# Substitutions in a minibinder against a DUF4974 domain-containing protein

The starting design was a helical minibinder of 67 residues, modelled against a DUF4974 domain-containing protein from Pseudomonadota.

Target sequence: MHQDPAGNRQDNDPLQPYEEALKTRVPSRNELLAEAKAFSARQRRRKQTLAGGLSVLALGVGLWVADPAWRSEEQRTAVGQSKSLLLADGSRVVLNSATVLQVESRLRSRQIELVEGEATFTVAHGPKPFTVRSQGVSVRDIGTTFNVRSDRRGVSVTVLQGAVAVGNATSPEQRLEAGQQMTSTRSSLGLVQAVDADRAIAWQHGKLRFDGTPLQDVLVDIQRYRTAPIRLADPRVTGLRVSGEFDSQAVEALIDLLPSILPVQVSRRPDGSVEVGAR

Starting binder: SEIEELKEKISEEAEKLDPEDRAFVERVMARIMEAYENGELDEEPAKMFLYLVLAYVEIQLEEMAEQ

Folding the sequences together gives this model.
């Protein structure tokens, strides 16, 4: 065995310069471990910073695209109450009896959820879209005054001035212009009909106007102005026609008048409910 | 105005970014300001988006400092 006493490697050792150079060029095991730990810590922190930047971008893009509501206010009227609102954008909303609205300020749009009832919208012009939604039906303003009624028949939209686009999840939007009405549901858009649009807003002046209106529709309209239910017990009378102008604040008198103008009878129960049937 | 102050703050900080990131930030900020000035955004949503831009800039500056 060639001995490597330090003597063989003293001043004349041909490997001595290389041993010193090798030590300075090859770090110790502890130095390599320390460098690896420092590198791993920097790499982990850099990945966390990159993830933070990507998260902020994704949040910004997501908020812009999703256009969520950042403020929501409920507006409500009691049975027999009517209320007028001036929205922050200058739009005017008039709520009929027993109406619930959610006014949603969205990041890049204006949205109203008509939870139940009836309201007329006079929309202030502006670049932000204005949309009313009810029962899965959407009504997009195109610079209008329009009335929306939401009840068990669906969502009835009547345009007084300008135009709207009406749609749902299953049908493309359909344009509605002044003097037109459409009653739609979540699953189908109704037919566009020409109507006297002023009749749709007669309630703003305390009036109910009917022009050859089927009794079943008259009773649905009356129901908005009273708490106790009105039941139509006989299908033979659902198509009877009512014409006239009546006080929306006196619907009990209108109910009592029905037997005098139609071949029907009206039964009032102790709980206040009303049944309408054939005479 | 708070929006103008925020815009100036973002511009000042963005000058410290690499030219590519600065150009991106300036494009995004210009888009937000255009939407605000034309009425597409109200003041509060516009501020919210500008705060997100500032947060992005600050994160990018932190990443540069760690290199």
């Amino acid at each position: 065995m060639h001995q490597d006493p330090a003597g063989n490697r003293q001043d004349n050792d041909p490997l001595q310069p290389y041993e010193e150079a090798l030590k300075t060029r090859v770090p110790s095991r502890n130095e390599l471990l320390a460098e690896a730990k420092a590198f791993s810590a920097r790499q982990r922190r850099r990945k966390q910073t990159l993830a933070g930047g990507l998260s902020v971008l994704a949040l910004g893009v997501g908020l812009w695209v999703a256009d969520p509501a950042w403020r929501s206010e409920e507006q409500r009227t009691a049975v027999g109450q009517s209320k007028s609102l001036l929205l922050a954008d200058g739009s005017r909303v008039v709520l009929n009896s027993a109406t619930v609205l959610q006014v949603e300020s969205r990041l890049r749009s204006r949205q109203i959820e008509l939870v139940e009832g009836e309201a007329t919208f006079t929309v202030a012009h502006g670049p932000k879209p204005f949309t009313v939604r009810s029962q899965g039906v959407s009504v997009r303003d195109i610079g209008t005054t329009f009335n929306v009624r939401s009840d068990r028949r669906g969502v009835s939209v009547t345009v007084l001035q300008g135009a709207v686009a009406v749609g749902n999840a299953t049908s493309p939007e359909q344009r509605l212009e002044a003097g037109q009405q459409m009653t739609s549901t979540r699953s189908s858009l109704g037919l566009v009909q020409a109507v006297d649009a002023d009749r749709a807003i007669a309630w703003q002046h305390g009036k109910l106007r009917f022009d050859g209106t089927p009794l079943q529709d008259v009773l649905v309209d009356i129901q908005r102005y009273r708490t106790a239910p009105i039941r139509l017990a006989d299908p033979r009378v659902t198509g009877l026609r009512v014409s006239g102008e009546f006080d929306s604040q006196a619907v009990e008198a209108l109910i009592d008048l029905l037997p005098s103008i139609l071949p029907v009878q009206v039964s009032r129960r102790p709980d206040g409910s009303v049944e309408v049937g054939a005479r | 105005s708070e929006i103008e102050e925020l815009k100036e703050k973002i511009s000042e900080e963005a000058e410290k970014l690499d030219p590519e990131d600065r150009a991106f930030v300036e494009r995004v900020m210009a888009r937000i300001m255009e939407a605000y000035e034309n009425g597409e955004l109200d003041e509060e949503p516009a501020k919210m988006f500008l705060y997100l831009v500032l947060a992005y800039v600050e994160i990018q500056l932190e990443e540069m400092a760690e290199q």

The binder's third helix lay along a largely hydrophobic helical stretch of the target. At one end, binder E63 and E66 formed salt bridges with target R46 and R45. In the middle, binder Y56 and I59 covered the surface around target G53. At the other end, binder P45, M48 and F49 met a patch formed by target L63, W64, W70 and L107, with the second helix and the connecting loop contributing alongside.

All structures and outcomes here were computed rather than measured, with each effect judged by comparing predicted interfaces. Each design was compared with the template, meaning the best design up to that point.

## F to L at position 24, R to Y at 31, A to G at 35

Following these substitutions in the second helix, the complex was predicted to be far less stable. Binder F24 had rested on target L57 and R31 on target W64, which A35 only grazed. The variant could not be placed reliably. Leucine offers less surface than phenylalanine and glycine tends to weaken a helix, but no single change could be blamed.

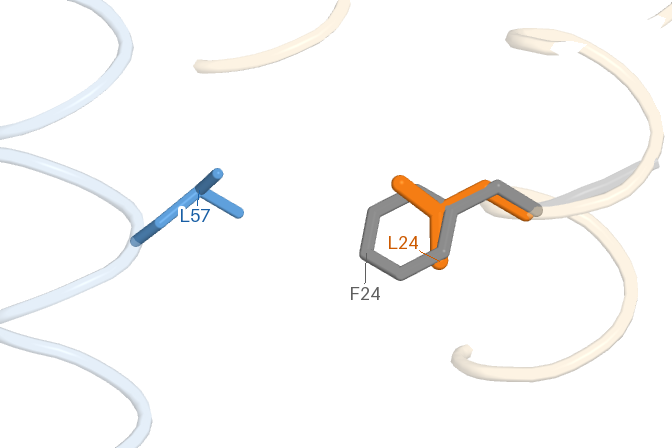
F to L at position 24 near target L57, with the variant laid onto the earlier pose; close-ups show the old side chain in gray, the new one in orange and target residues in blue. These views use one predicted model apiece and draw its polar contacts as dashes; a bond that most other predictions lack is treated as absent in the text.

## Y to F at position 56, E to A at 63, E to A at 66

The predicted binding verdict for this trio was much worse. Binder Y56 had lain against target G53 and L57, while E63 and E66 had paired with the target arginines. The variant had no dependable placement. It gave up a hydroxyl and both salt bridges together, so their separate costs were unknown.

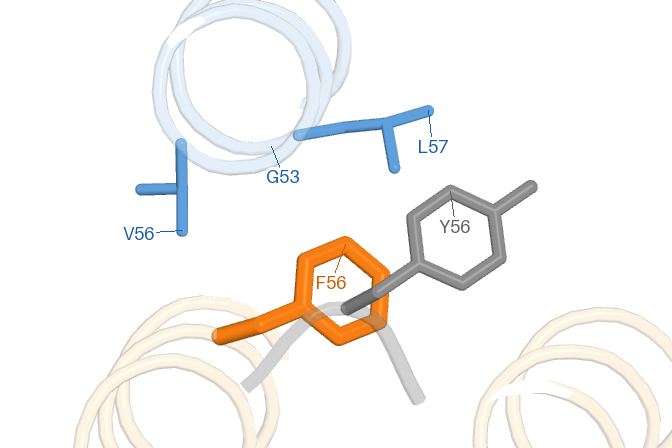
Y to F at position 56, with target G53, V56 and L57.

## M to W at position 48

Built from the template, this variant was the weaker predicted binder. Methionine had contacted target L63 and L107, whereas tryptophan met target W70 and the binder shifted. Binder L41 traded target R108 for L107, D42 reached target W70, and E63 lost target L50. The rigid indole probably could not fit where the flexible methionine had.

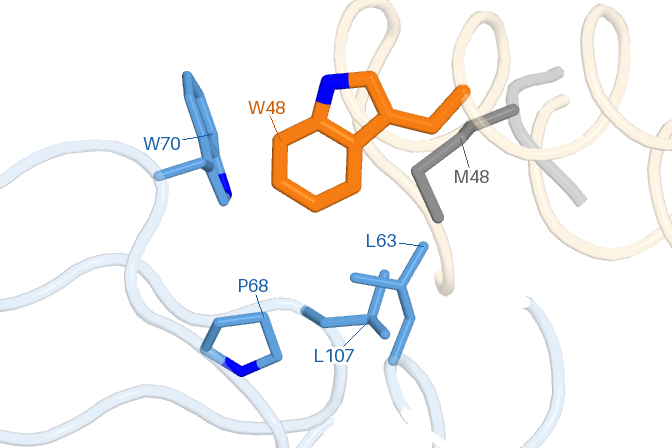
M to W at position 48, with target L63, P68, W70 and L107.

## F to L at position 49

With leucine here, the modelled complex was far less stable. Binder F49 had spanned target L63, W64 and L107, and without it no convincing arrangement emerged. Leucine kept the hydrophobic character but probably lacked the reach and flat face to cover that patch.

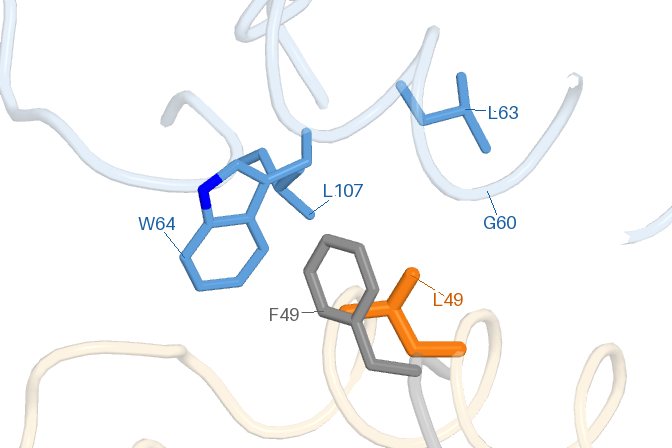
F to L at position 49, with target G60, L63, W64 and L107.

## P to R at position 45

Predicted binding worsened sharply with this substitution. Binder P45, near the start of the third helix, had nestled against target W70 and L107. The variant's placement was uncertain, but a long, charged side chain seemed a poor match for that nonpolar spot.

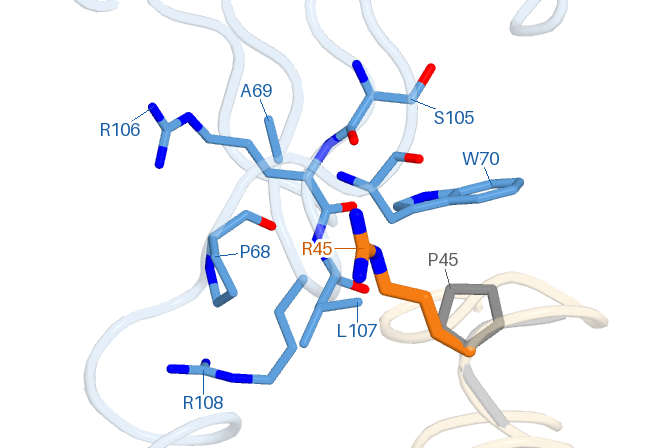
P to R at position 45, laid onto the earlier pose, with target P68, A69, W70 and S105 through R108.

## P to W at position 45

This variant was also a much weaker binder in the prediction. Nothing reliable replaced proline's contacts with target W70 and L107. Since a large hydrophobic residue fared poorly too, charge alone was an unlikely explanation. Proline's compactness, or its restraint on the backbone, probably mattered.

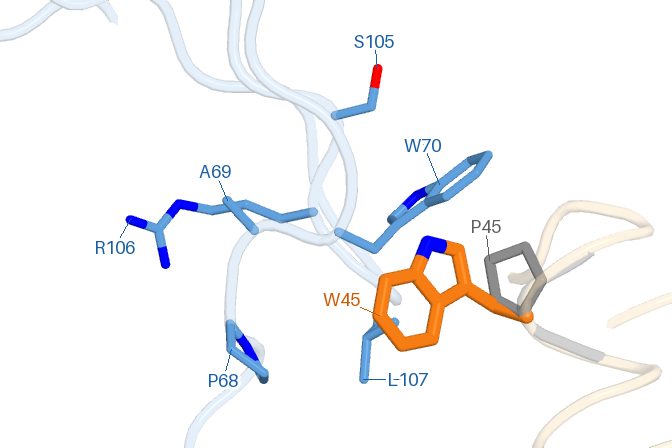
P to W at position 45, laid onto the earlier pose, with target P68, A69, W70 and S105 through L107.

## L to F at position 41

Following this loop substitution, computed stability of the complex fell steeply. Binder L41 had sat against target W64 and R108, and the variant found no trustworthy position on the target. The wider ring may have crowded this junction.

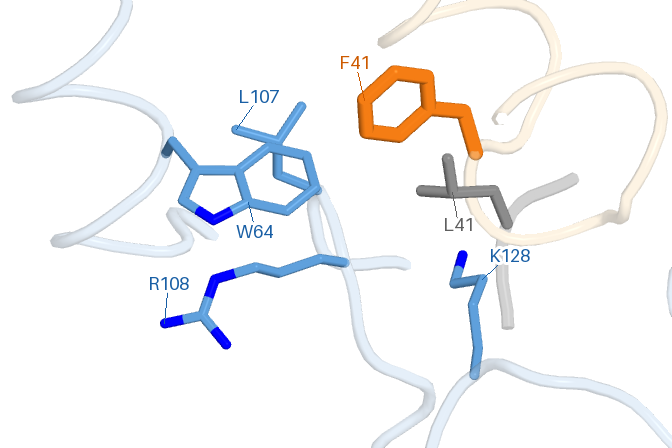
L to F at position 41, with target W64, L107, R108 and K128.

## Q to E at position 60

Here the predicted binding verdict was an improvement. Binder Q60 had only brushed target G53, and glutamate made no lasting contact, so the contacts did not explain the gain. Added negative charge may have suited the arginine-rich stretch of the target nearby. This design became the template.

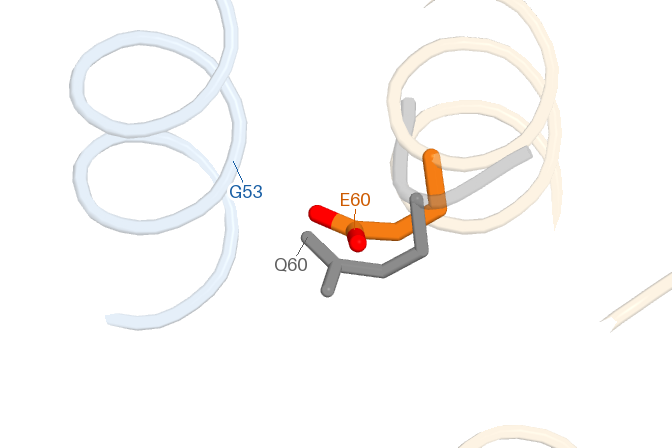
Q to E at position 60, with target G53.

## F to Y at position 49

Made from the new template, the tyrosine variant was predicted to bind far more weakly. It still lay against target L63 and W64 and hydrogen-bonded to their backbone, but lost phenylalanine's contact with target L107. Accommodating the hydroxyl may have pulled the ring out of place. Taken with the leucine result, this suggested a need for a full-sized, wholly nonpolar ring.

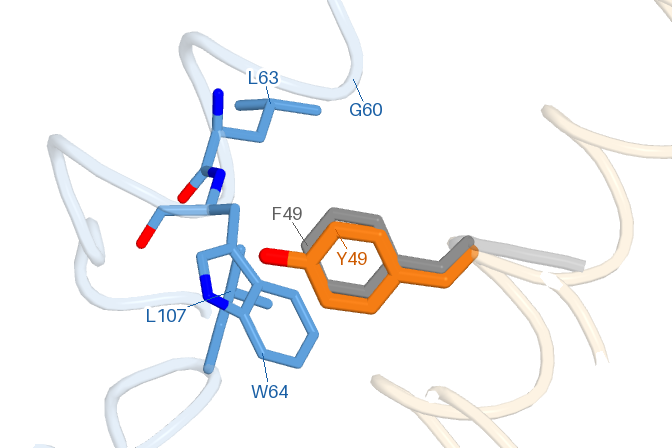
F to Y at position 49, with target G60, L63, W64 and L107.

## E to F at position 44

After this substitution, the modelled complex was more stable. Both residues leaned on target W70 from the start of the third helix. The partner was unchanged, but an aromatic ring probably made a better neighbor for the indole than a carboxylate that prefers water. F44 joined E60 in the template.

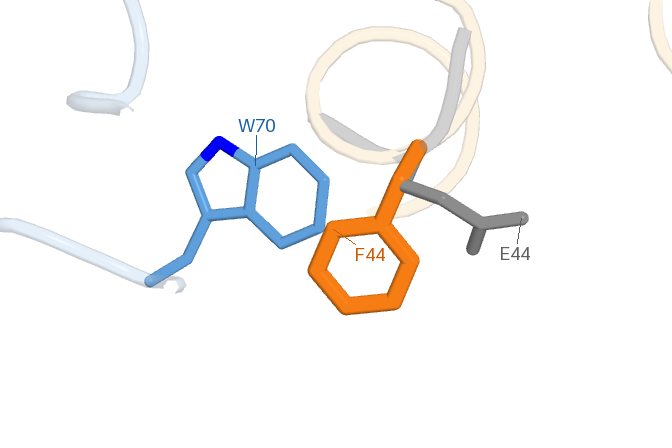
E to F at position 44, with target W70.

## E to Y at position 40, E to A at 63, E to A at 66

Predicted binding held roughly steady with this combination, and the template was kept. Binder E40 had skimmed the target loops, while Y40 settled against target P127. Alanine at 63 preserved the contact with target T49, alanine at 66 rested on target R45, and binder Q67 reached target R46.

In this template, E63 and E66 no longer formed their original salt bridges, which may explain why they could be spared. That cast some suspicion on the earlier Y to F at position 56, although the backgrounds differed and Y40 could have masked a loss.

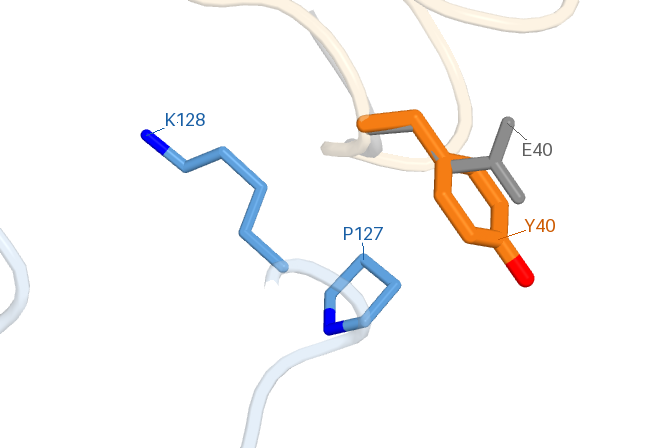
E to Y at position 40, with target P127 and K128.

## R to F at position 31, E to K at 37, E to A at 63

This variant was the stronger predicted binder. Binder R31 had by now only a glancing contact with target W64, whereas F31 lay against it. Position 37 had no persistent target contact before or after, and A63 still met target T49. Binder E66 gained contact with target R45 and a hydrogen bond to T49, while L41 lost target R108.

The aromatic pairing was a plausible source of the gain, but it was not isolated, and tyrosine at 31 had been part of a much poorer combination. All three substitutions entered the template.

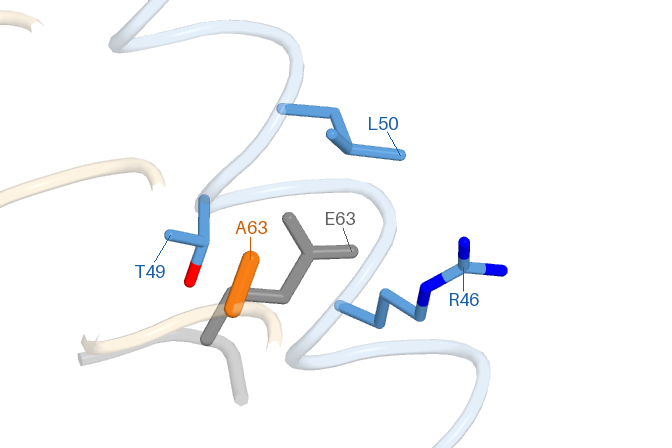
E to A at position 63, with target R46, T49 and L50.

## M to I at position 48

With isoleucine in place, the complex was predicted to be about equally stable, so methionine stayed. Binder I48 lost target L107 and only grazed target L63. Binder L52 picked up target L59, and E66 lost its hydrogen bond to target T49. These changes may have balanced out, and the position seemed to tolerate a modest aliphatic residue better than tryptophan.

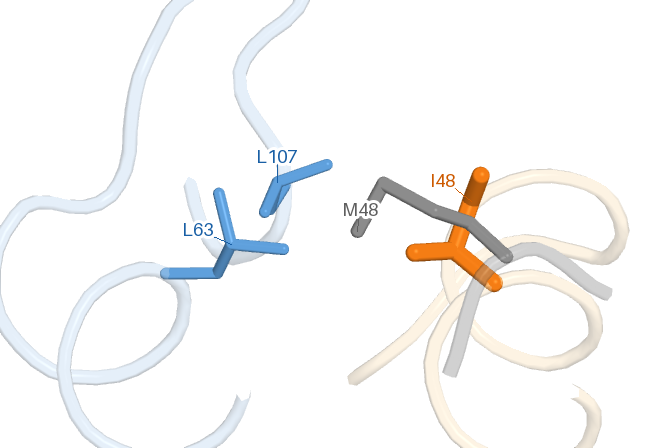
M to I at position 48, with target L63 and L107.

## Q to Y at position 67

The computed binding verdict was essentially unchanged, and glutamine was retained. Both residues touched target R46 from the binder's C-terminus. Tyrosine can stack against arginine, but at this probably mobile end it brought no clear benefit.

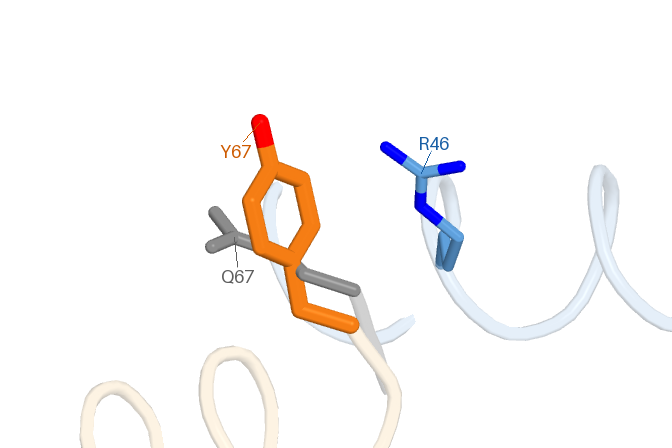
Q to Y at position 67, with target R46.

## What the predictions favored for this target

The best design carried R to F at position 31, E to K at 37, E to F at 44, Q to E at 60 and E to A at 63. Its interface was confidently modelled, and its predicted binding was far better than that of the starting design.

Final binder: SEIEELKEKISEEAEKLDPEDRAFVERVMAFIMEAYKNGELDEFPAKMFLYLVLAYVEIELEAMAEQ

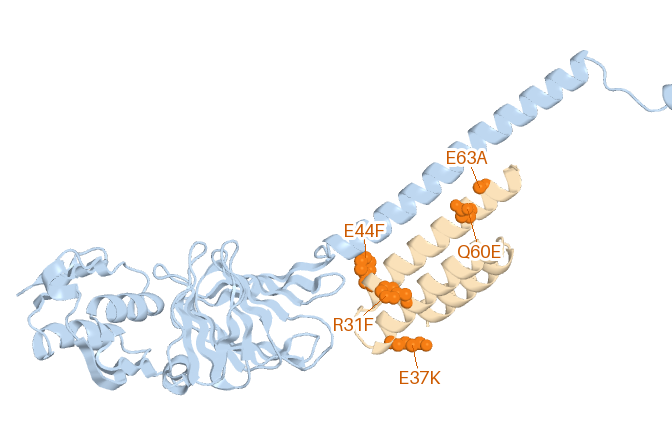
The final complex, with the target in pale blue, the binder in pale orange and side chains that differ from the start as orange spheres.

The predictions favored a close, nonpolar fit around target L63, W64, W70 and L107. On the binder, that meant leucine at 41, proline at 45, phenylalanine at 49, and methionine or isoleucine at 48. Phenylalanine was favored at 44, beside target W70, and less certainly at 31, beside target W64.

Along the target helix, binder F24, L52, Y56 and I59 supplied hydrophobic cover, though none was varied alone. Glutamate was preferred at 60 despite making no lasting contact. Binder D42 and E66 paired with target K128 and R45, but the charges at 63 and 66 appeared dispensable in a later template.

The changes to avoid were extra bulk at binder positions 41, 45 and 48, and either a smaller side chain or an added hydroxyl at 49. In these models, added aromatic surface helped most clearly beside target W70, while the residues already fitted into the hydrophobic patch left little room for change.